# Substitutions at a nanobody interface with SH3 domain-binding glutamic acid-rich-like protein

The starting design was a nanobody whose three binding loops (CDRs) lay across a helix, a neighbouring strand and adjoining loops of the SH3 domain-binding glutamic acid-rich-like protein from Percomorphaceae. All structures and binding effects described here were computed, not measured.

Target sequence: MSVVVFYSSVSGSLEVKKRQERIMSVLSSKKIKYRAVDITQNPEDKDLMRKIANNPKALPPQIANESTYCGDYEAFENAIEVEQLEEFLKL

Starting design: EVQLVESGGGLVQPGGSLTLSCAASGFTFSNVAMAWYRQAPGKKRELVAGIDPVGITKYADSVKGRFTISRDNAKNSVYLQMNSLRAEDTAVYYCAASREYSGDFDLDEPYWGQGTLVTVSS

Modelled complex:
């Protein structure tokens, strides 16, 4: 079982950068192991992110557990607010 | 093939400065957490500093405020700026990389460099 965060290292949007940093900061502070996948380095990784999210227009960040979709940034923040982060990450 | 090559070690006087570099190849650099560890004679290897793909850092308490880790994804490199060096900083410094990690930089099956010696002595 491995939490995967699909992100973009070359985003032109400050908002996207802040969201990606927020996700990784929370995972780190709760000592949850994860892998980061930069969708700008290999086109297969962008395609994989969109396939997992079942959305051909999905944008980073996106969160999965291996190949099972967990959600986007808004879903992540909601899971924190309702104290169900581990259920959201399918841990 | 994954390679991590450290450089920049040497002999320096107390209070001096050094910059360590680690050049990485053989993986997608922006996917990995990078860290510096050190091992002094007769001691266990210990985390010095770590940096994740988005720039979140962690420092050992003993180096906080004196050392700065940074990364340059365009050059596939990580750096350790060491200031105000002390005799207890004498150690072999190792670069490490892992694709799976946590906030404590508990690296899962990391790749290691060969190390670079730093000696702080009068």
């Amino acid at each position: 079982m491995s939490v995967v965060v699909f992100y973009s290292s070359v985003s032109g949007s400050l908002e996207v950068k802040k969201r990606q940093e927020r996700i990784m900061s929370v995972l780190s502070s709760k000592k949850i192991k994860y892998r980061a996948v930069d969708i700008t380095q290999n086109p297969e990784d962008k395609d994989l992110m969109r396939k997992i999210a079942n959305n051909p227009k999905a944008l980073p960040p996106q969160i999965a557990n291996e190949s099972t979709y967990c959600g986007d940034y808004e879903a992540f923040e909601n899971a924190i607010e309702v104290e169900q982060l581990e259920e959201f990450l399918k841990l | 093939e994954v390679q991590l090559v450290e450089s920049g070690g040497g002999l320096v006087q107390p209070g001096g400065s050094l910059t360590l570099s680690c050049a990485a190849s053989g993986f997608t650099f922006s996917n990995v957490a990078m860290a510096w560890y050190r091992q002094a004679p007769g001691k266990k290897r210990e985390l010095v500093a770590g940096i994740d793909p988005v720039g979140i850092t962690k420092y050992a308490d003993s180096v906080k405020g004196r050392f700065t880790i940074s990364r340059d994804n365009a050059k596939n490199s990580v750096y350790l700026q060491m200031n105000s060096l002390r005799a207890e900083d004498t150690a072999v410094y190792y670069c490490a990389a892992s694709r799976e990690y946590s906030g404590d930089f508990d690296l899962d099956e990391p790749y290691w460099g060969q190390g670079t010696l730093v000696t702080v002595s009068s």

Residues are numbered sequentially along each chain, without an antibody numbering scheme. In CDR1, T28, S30 and N31 met target Y7, V37, D38 and Q41. In CDR2, P53, V54 and I56 covered target Y7, A36 and the helix residues E21, M24 and S25, while D52 hydrogen-bonded to target Y34. CDR3 ran alongside target K31 to R35. Each candidate was made from the best design so far.

## The CDR1 and CDR3 contacts

The first candidate carried D106→I, at a CDR3 aspartate that only grazed target K33. Predicted binding was essentially unchanged, and the substitution was not kept. The isoleucine found no stable partner, while target K33 lost its contact with binder S102 and gained a salt bridge to binder D108, changes that may have offset each other.

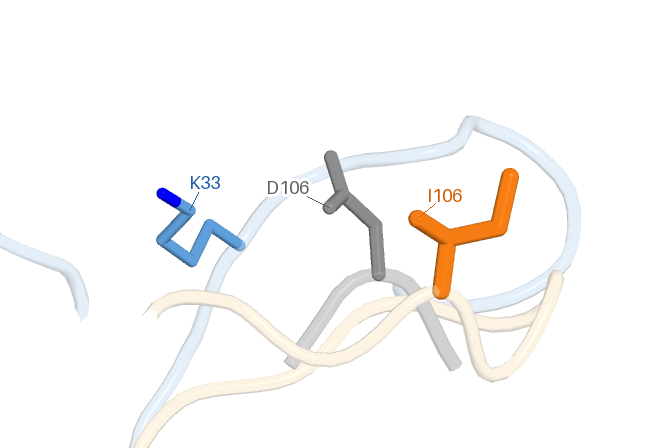
D106→I near target K33, with the old side chain in gray, the new one in orange and the target in blue. Here and below, any dashes link polar atoms that lie close in one sampled model; the text counts only contacts that most of the models share.

In CDR1, S30→Y replaced a serine that hydrogen-bonded to target Y7 through its backbone and both touched and hydrogen-bonded to target D38. The substitution was predicted to impair binding severely. The nanobody could no longer be placed reliably on the target, possibly because the ring was too large for the site.

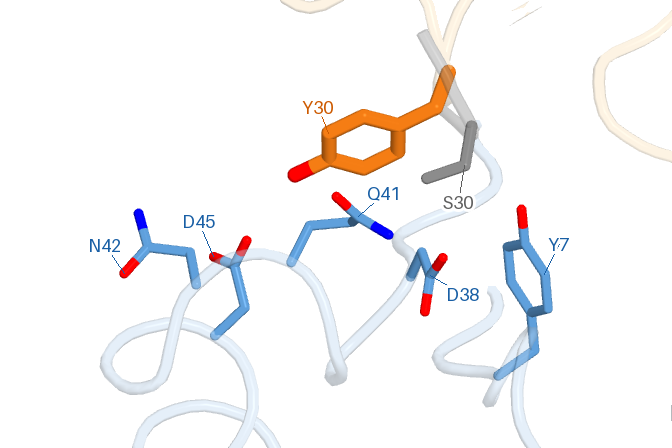
S30→Y with target Y7, D38, Q41, N42 and D45.

E100→I changed a CDR3 glutamate that hydrogen-bonded to target S2 and lay against K33 and R35. It was predicted to improve binding and was carried forward. The isoleucine kept both packing partners without the hydrogen bond, and binder P53 lost contact with target A36. The aliphatic stems of lysine and arginine can pack against hydrophobic groups, which may explain why an opposite charge was dispensable.

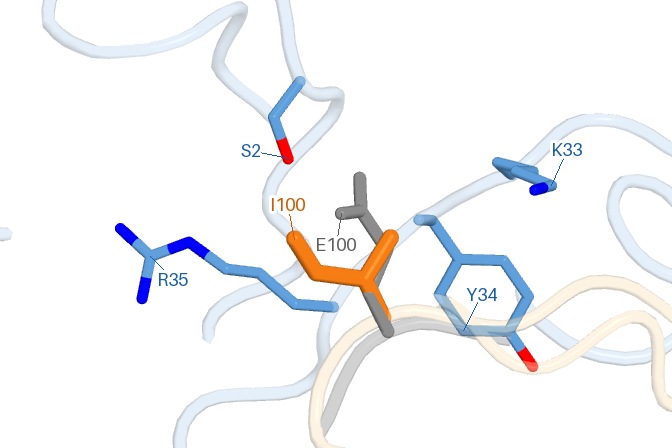
E100→I with target S2, K33, Y34 and R35.

The adjacent substitution R99→E reversed the charge of a residue in only marginal contact with target Y34, R35 and A36. It made little difference to predicted binding, so the arginine stayed. The glutamate was equally peripheral, suggesting that neither charge engaged the target enough to matter.

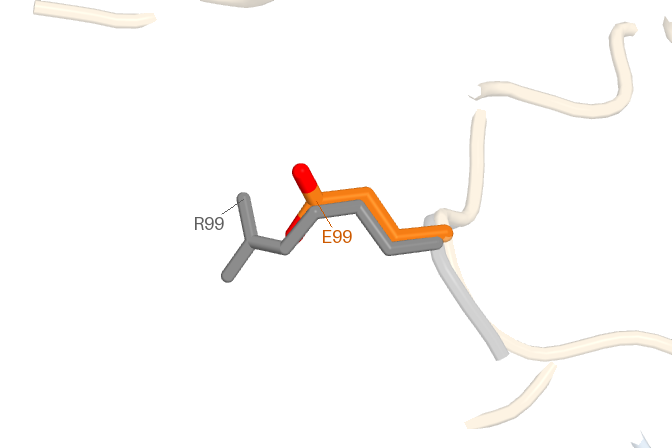
R99→E, with no target residue near enough to be drawn.

S30→T/D108→E altered the CDR1 serine bonded to target Y7 and D38, along with a CDR3 aspartate that by then formed a salt bridge with target K33. The pair was predicted to strengthen binding and became the best design so far. T30 preserved the serine's interactions and also packed against target S9, while E108 kept the salt bridge and binder I100 lost contact with K33. Threonine's extra methyl group plausibly improved the fit, but neither substitution was tested alone.

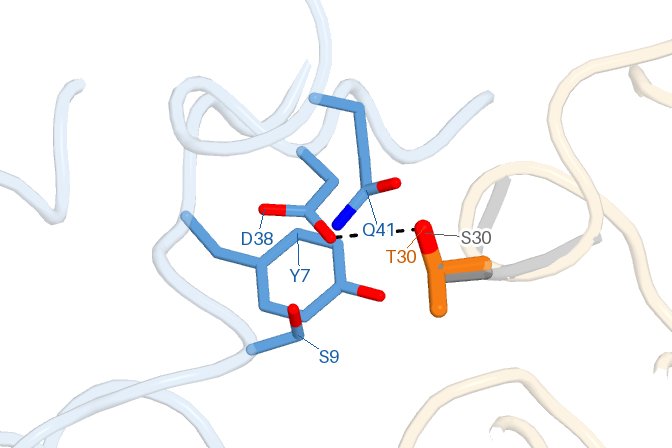
S30→T with target Y7, S9, D38 and Q41.

## The target helix and the strand around Y34

In CDR2, I56→V shortened a side chain resting on M24 and S25 of the target helix. This was predicted to weaken binding greatly. The valine made no lasting contact with the target, although binder I100 regained target K33. Isoleucine's additional carbon appeared necessary to reach the helix.

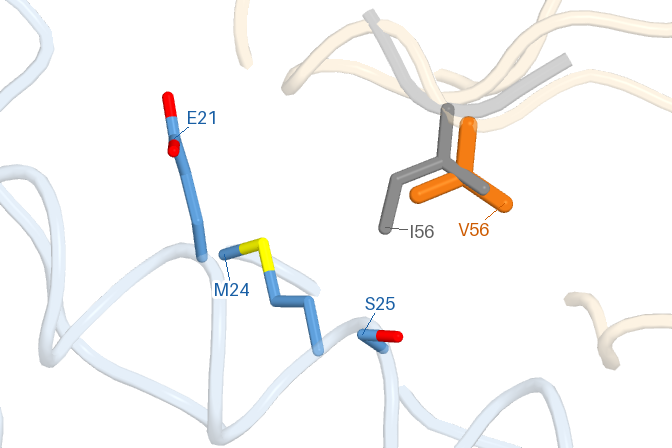
I56→V with target E21, M24 and S25.

Y101→D replaced a CDR3 tyrosine that packed against target Y34 and shared a backbone-to-backbone hydrogen bond with it. Binding was predicted to be severely impaired, and no dependable model of the complex emerged. Aspartate could in principle make the same backbone bond, so the likelier causes were the loss of the ring and the cost of partly burying a charge.

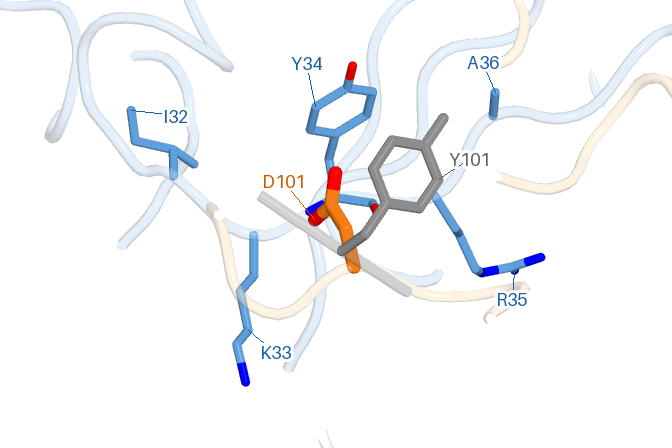
Y101→D laid onto the earlier design's pose, with target I32 through A36.

T30→R/S102→D changed the CDR1 threonine lodged against target Y7, S9 and D38, and a CDR3 serine touching target K31 and K33. Together they were predicted to weaken binding sharply. The binding orientation was too uncertain for contacts to be assigned. Placing each new charge near an opposite one was apparently insufficient, although this candidate could not show which substitution was responsible.

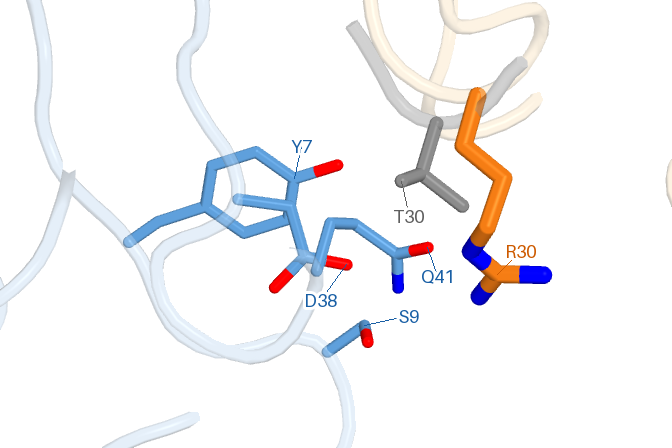
T30→R with target Y7, S9, D38 and Q41.

In N31→S/R99→K, the CDR1 asparagine had touched target V37 and hydrogen-bonded to the backbone of D38, while the CDR3 arginine had skirted target Y34 to A36. Predicted binding stayed about level, and neither substitution was retained. S31 bonded to the backbone of target A36 and D38 but gave up V37, K99 remained peripheral, and binder V54 lost target E21. The added hydrogen bond may have balanced the lost packing.

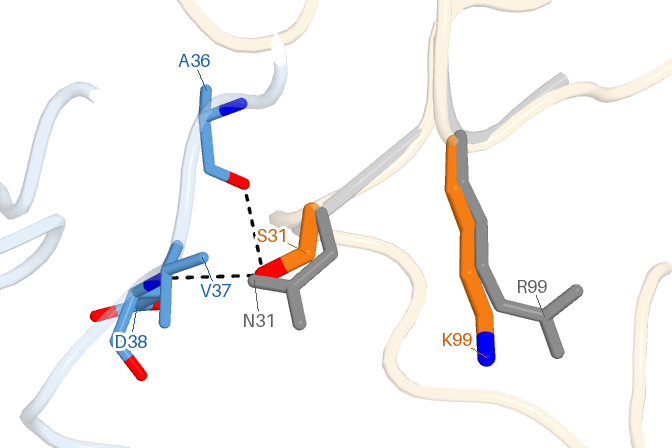
N31→S/R99→K with target A36, V37 and D38.

Y101→F removed the hydroxyl from the CDR3 ring lying against target Y34. This candidate was predicted to improve binding and became the best design so far. The phenylalanine preserved both the packing and the backbone bond. Binder N31 and P53 gained contact with target A36, while binder D52 lost its hydrogen bond to Y34. A less polar ring may have been easier to bury against the strand.

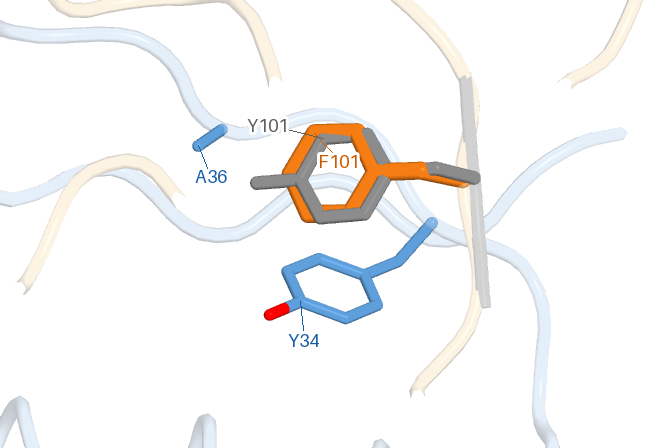
Y101→F with target Y34 and A36.

F101→W then enlarged the same ring beside target Y34. No appreciable change in binding was predicted, and phenylalanine was retained. The tryptophan kept the backbone bond, added a hydrogen bond to Y34 and spread onto target R35 and A36, and binder D52 bonded to Y34 again. However, binder N31 lost its packing against target A36 and V37, as did P53 against A36. The larger ring seemed to gain contacts at its neighbours' expense.

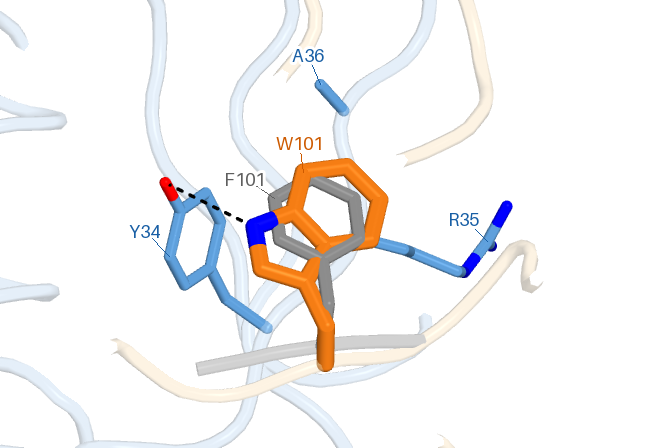
F101→W with target Y34, R35 and A36.

## CDR1 beside target Y7 and D38

T30→R was next made alone, replacing the threonine that touched target S9 and hydrogen-bonded to Y7 and D38. It was predicted to impair binding greatly. The arginine kept the backbone bond to Y7 and lay against target D38 and Q41, but formed no salt bridge. The S9 contact and D38 hydrogen bond disappeared, as did the contact of binder V54 with target E21. The site appeared to suit a short hydroxyl-bearing side chain better than a long cationic one.

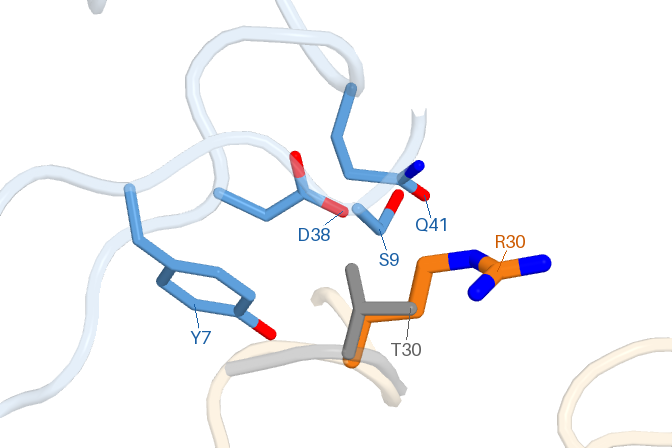
T30→R beside target Y7, S9, D38 and Q41.

T30→L placed a hydrophobic side chain in the same site among target Y7, S9 and D38. It was predicted to weaken binding, though less than arginine. The leucine retained the backbone bond and still touched D38, but could not hydrogen-bond to it and no longer met S9. Binder P53 and V54 also lost target A36 and E21, respectively, suggesting that the poorer fit extended to CDR2.

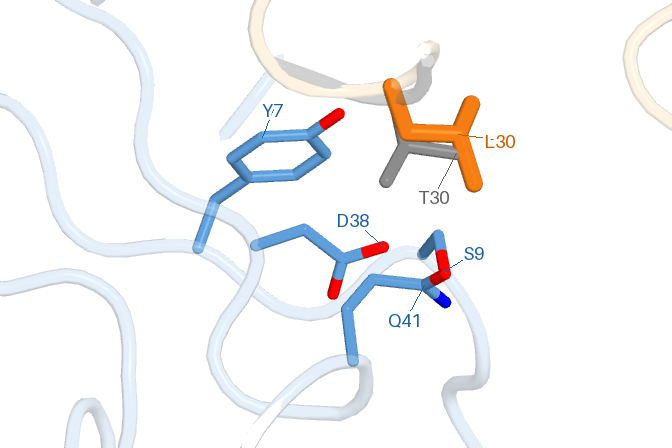
T30→L with target Y7, S9, D38 and Q41.

## The surface from target S28 to R35, and the CDR1 flank

G103→V added a side chain to a CDR3 glycine that only brushed target S28. A large weakening of binding was predicted. The valine packed against S28 and binder D104 gained a salt bridge to target K31, so the contacts did not explain the result. The loop may have needed a backbone conformation that glycine adopts more readily than valine.

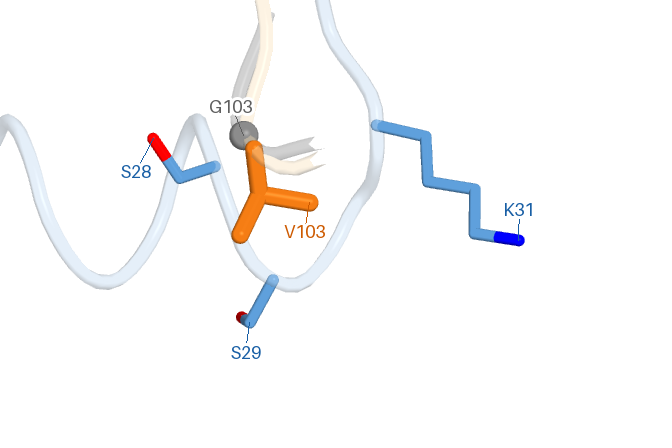
G103→V with target S28, S29 and K31.

In CDR2, D52→T replaced an aspartate that by this stage only loosely approached target M24, S28 and Y34. The substitution was predicted to leave binding much as it was and was not adopted. The threonine remained at the fringe of S28 and Y34, while binder I100 gained target K33 and binder V54 lost target E21. This position probably contributed little directly.

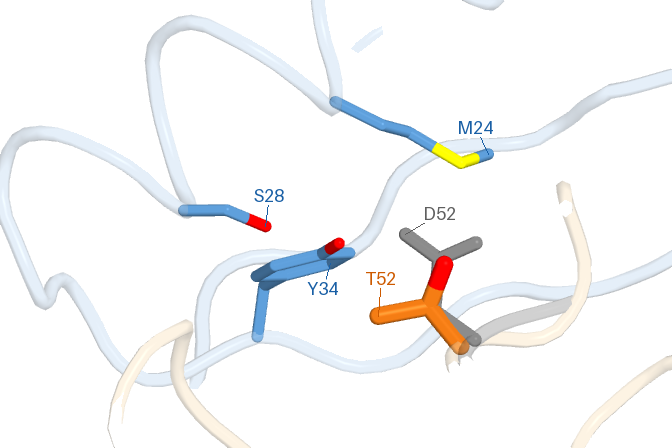
D52→T with target M24, S28 and Y34.

I100→Y/S102→V enlarged two CDR3 residues, the first resting on target R35 and the second on K31 and K33. The combination was predicted to impair binding severely. Both kept their partners, and Y100 also reached K33. Binder D104 gained a salt bridge to K31 and E108 packed against K33, but binder D106 lost the packing and salt bridge it had by then formed with K33. Added bulk may have disturbed the arrangement around this lysine, although the effects of the two substitutions could not be separated.

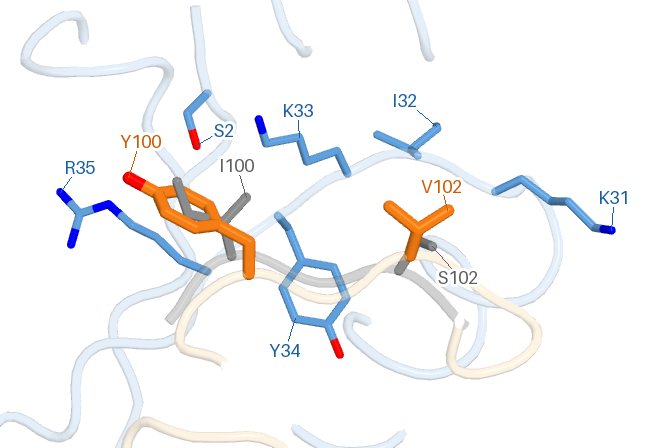
I100→Y/S102→V with target S2 and K31 through R35.

T28→S/S102→D combined a change at the CDR1 threonine touching target Q41 with one at the CDR3 serine against target K31 and K33. It was predicted to weaken binding. Binder S28 scarcely reached Q41, and binder N31 lost its packing against target A36 and V37. D102 touched both lysines without forming a salt bridge. Binder I100 regained K33 and D104 paired with K31, but binder K58 also came close to the like-charged K31. Either looser CDR1 packing or the altered electrostatics could have been responsible.

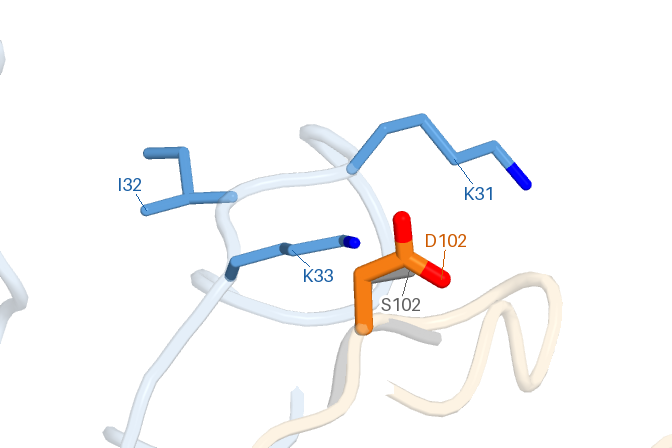
S102→D with target K31, I32 and K33.

T30→H/D106→Y replaced the CDR1 threonine engaging target Y7, S9 and D38, and the CDR3 aspartate salt-bridged to target K33. This candidate was predicted to impair binding greatly. The histidine kept the backbone bond to Y7, touched D38 and Q41 and hydrogen-bonded to Q41, but lost the S9 contact and the bond to D38. Y106 had no persistent partner. The result fitted the pattern of other large residues at position 30, though the lost salt bridge may also have contributed.

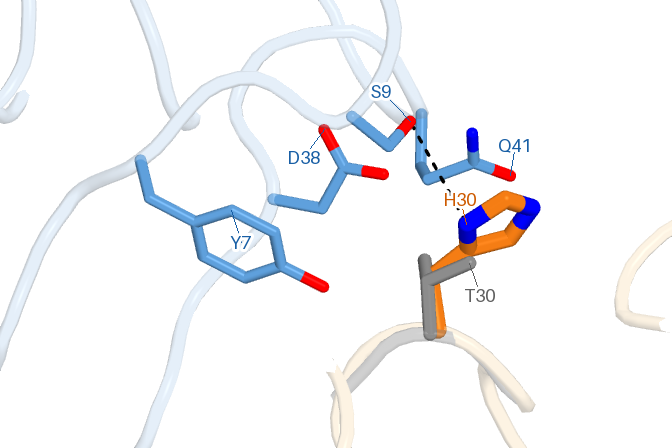
T30→H with target Y7, S9, D38 and Q41.

## The interface as a whole

The best design overall carried S30→T/E100→I/Y101→F/D108→E. Together these substitutions were predicted to strengthen binding greatly relative to the start, and the interface was modelled with confidence.

Final design: EVQLVESGGGLVQPGGSLTLSCAASGFTFTNVAMAWYRQAPGKKRELVAGIDPVGITKYADSVKGRFTISRDNAKNSVYLQMNSLRAEDTAVYYCAASRIFSGDFDLEEPYWGQGTLVTVSS

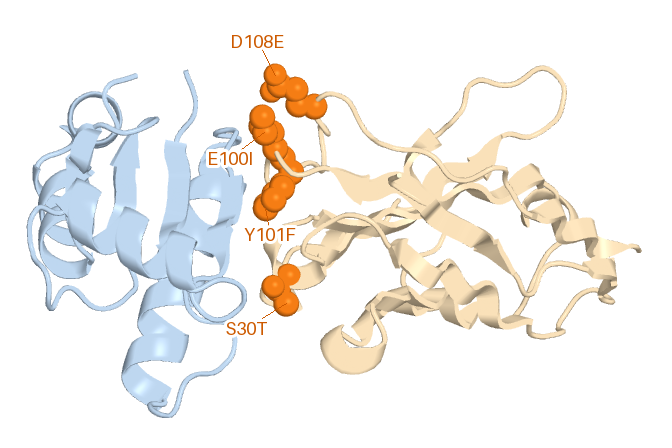
The final complex, with the target in pale blue, the binder in pale orange and side chains that differ from the start as orange spheres.

In CDR1, the predictions favoured a small hydroxyl-bearing residue at binder position 30, where threonine hydrogen-bonded to target D38 and packed against S9, flanked by binder T28 and N31. In CDR2, the hydrophobic P53, V54 and I56 covered target Y7 and the helix, with position 56 appearing to need the reach of isoleucine. In CDR3, the predictions favoured isoleucine at 100 against target R35 and an aromatic ring at 101 against target Y34, with phenylalanine ahead of tyrosine and about level with tryptophan. The best design also kept small residues at 102 and 103, and acidic residues at 106 and 108 paired with target K33. Binder positions 52 and 99 tolerated the substitutions tried, without benefit.

The predictions argued against large side chains at binder position 30, valine at 56 or 103, and aspartate at 101. With less certainty, because these were tested only in paired substitutions, they also disfavoured added bulk at 100 and 102, and aspartate at 102 despite the target lysines nearby.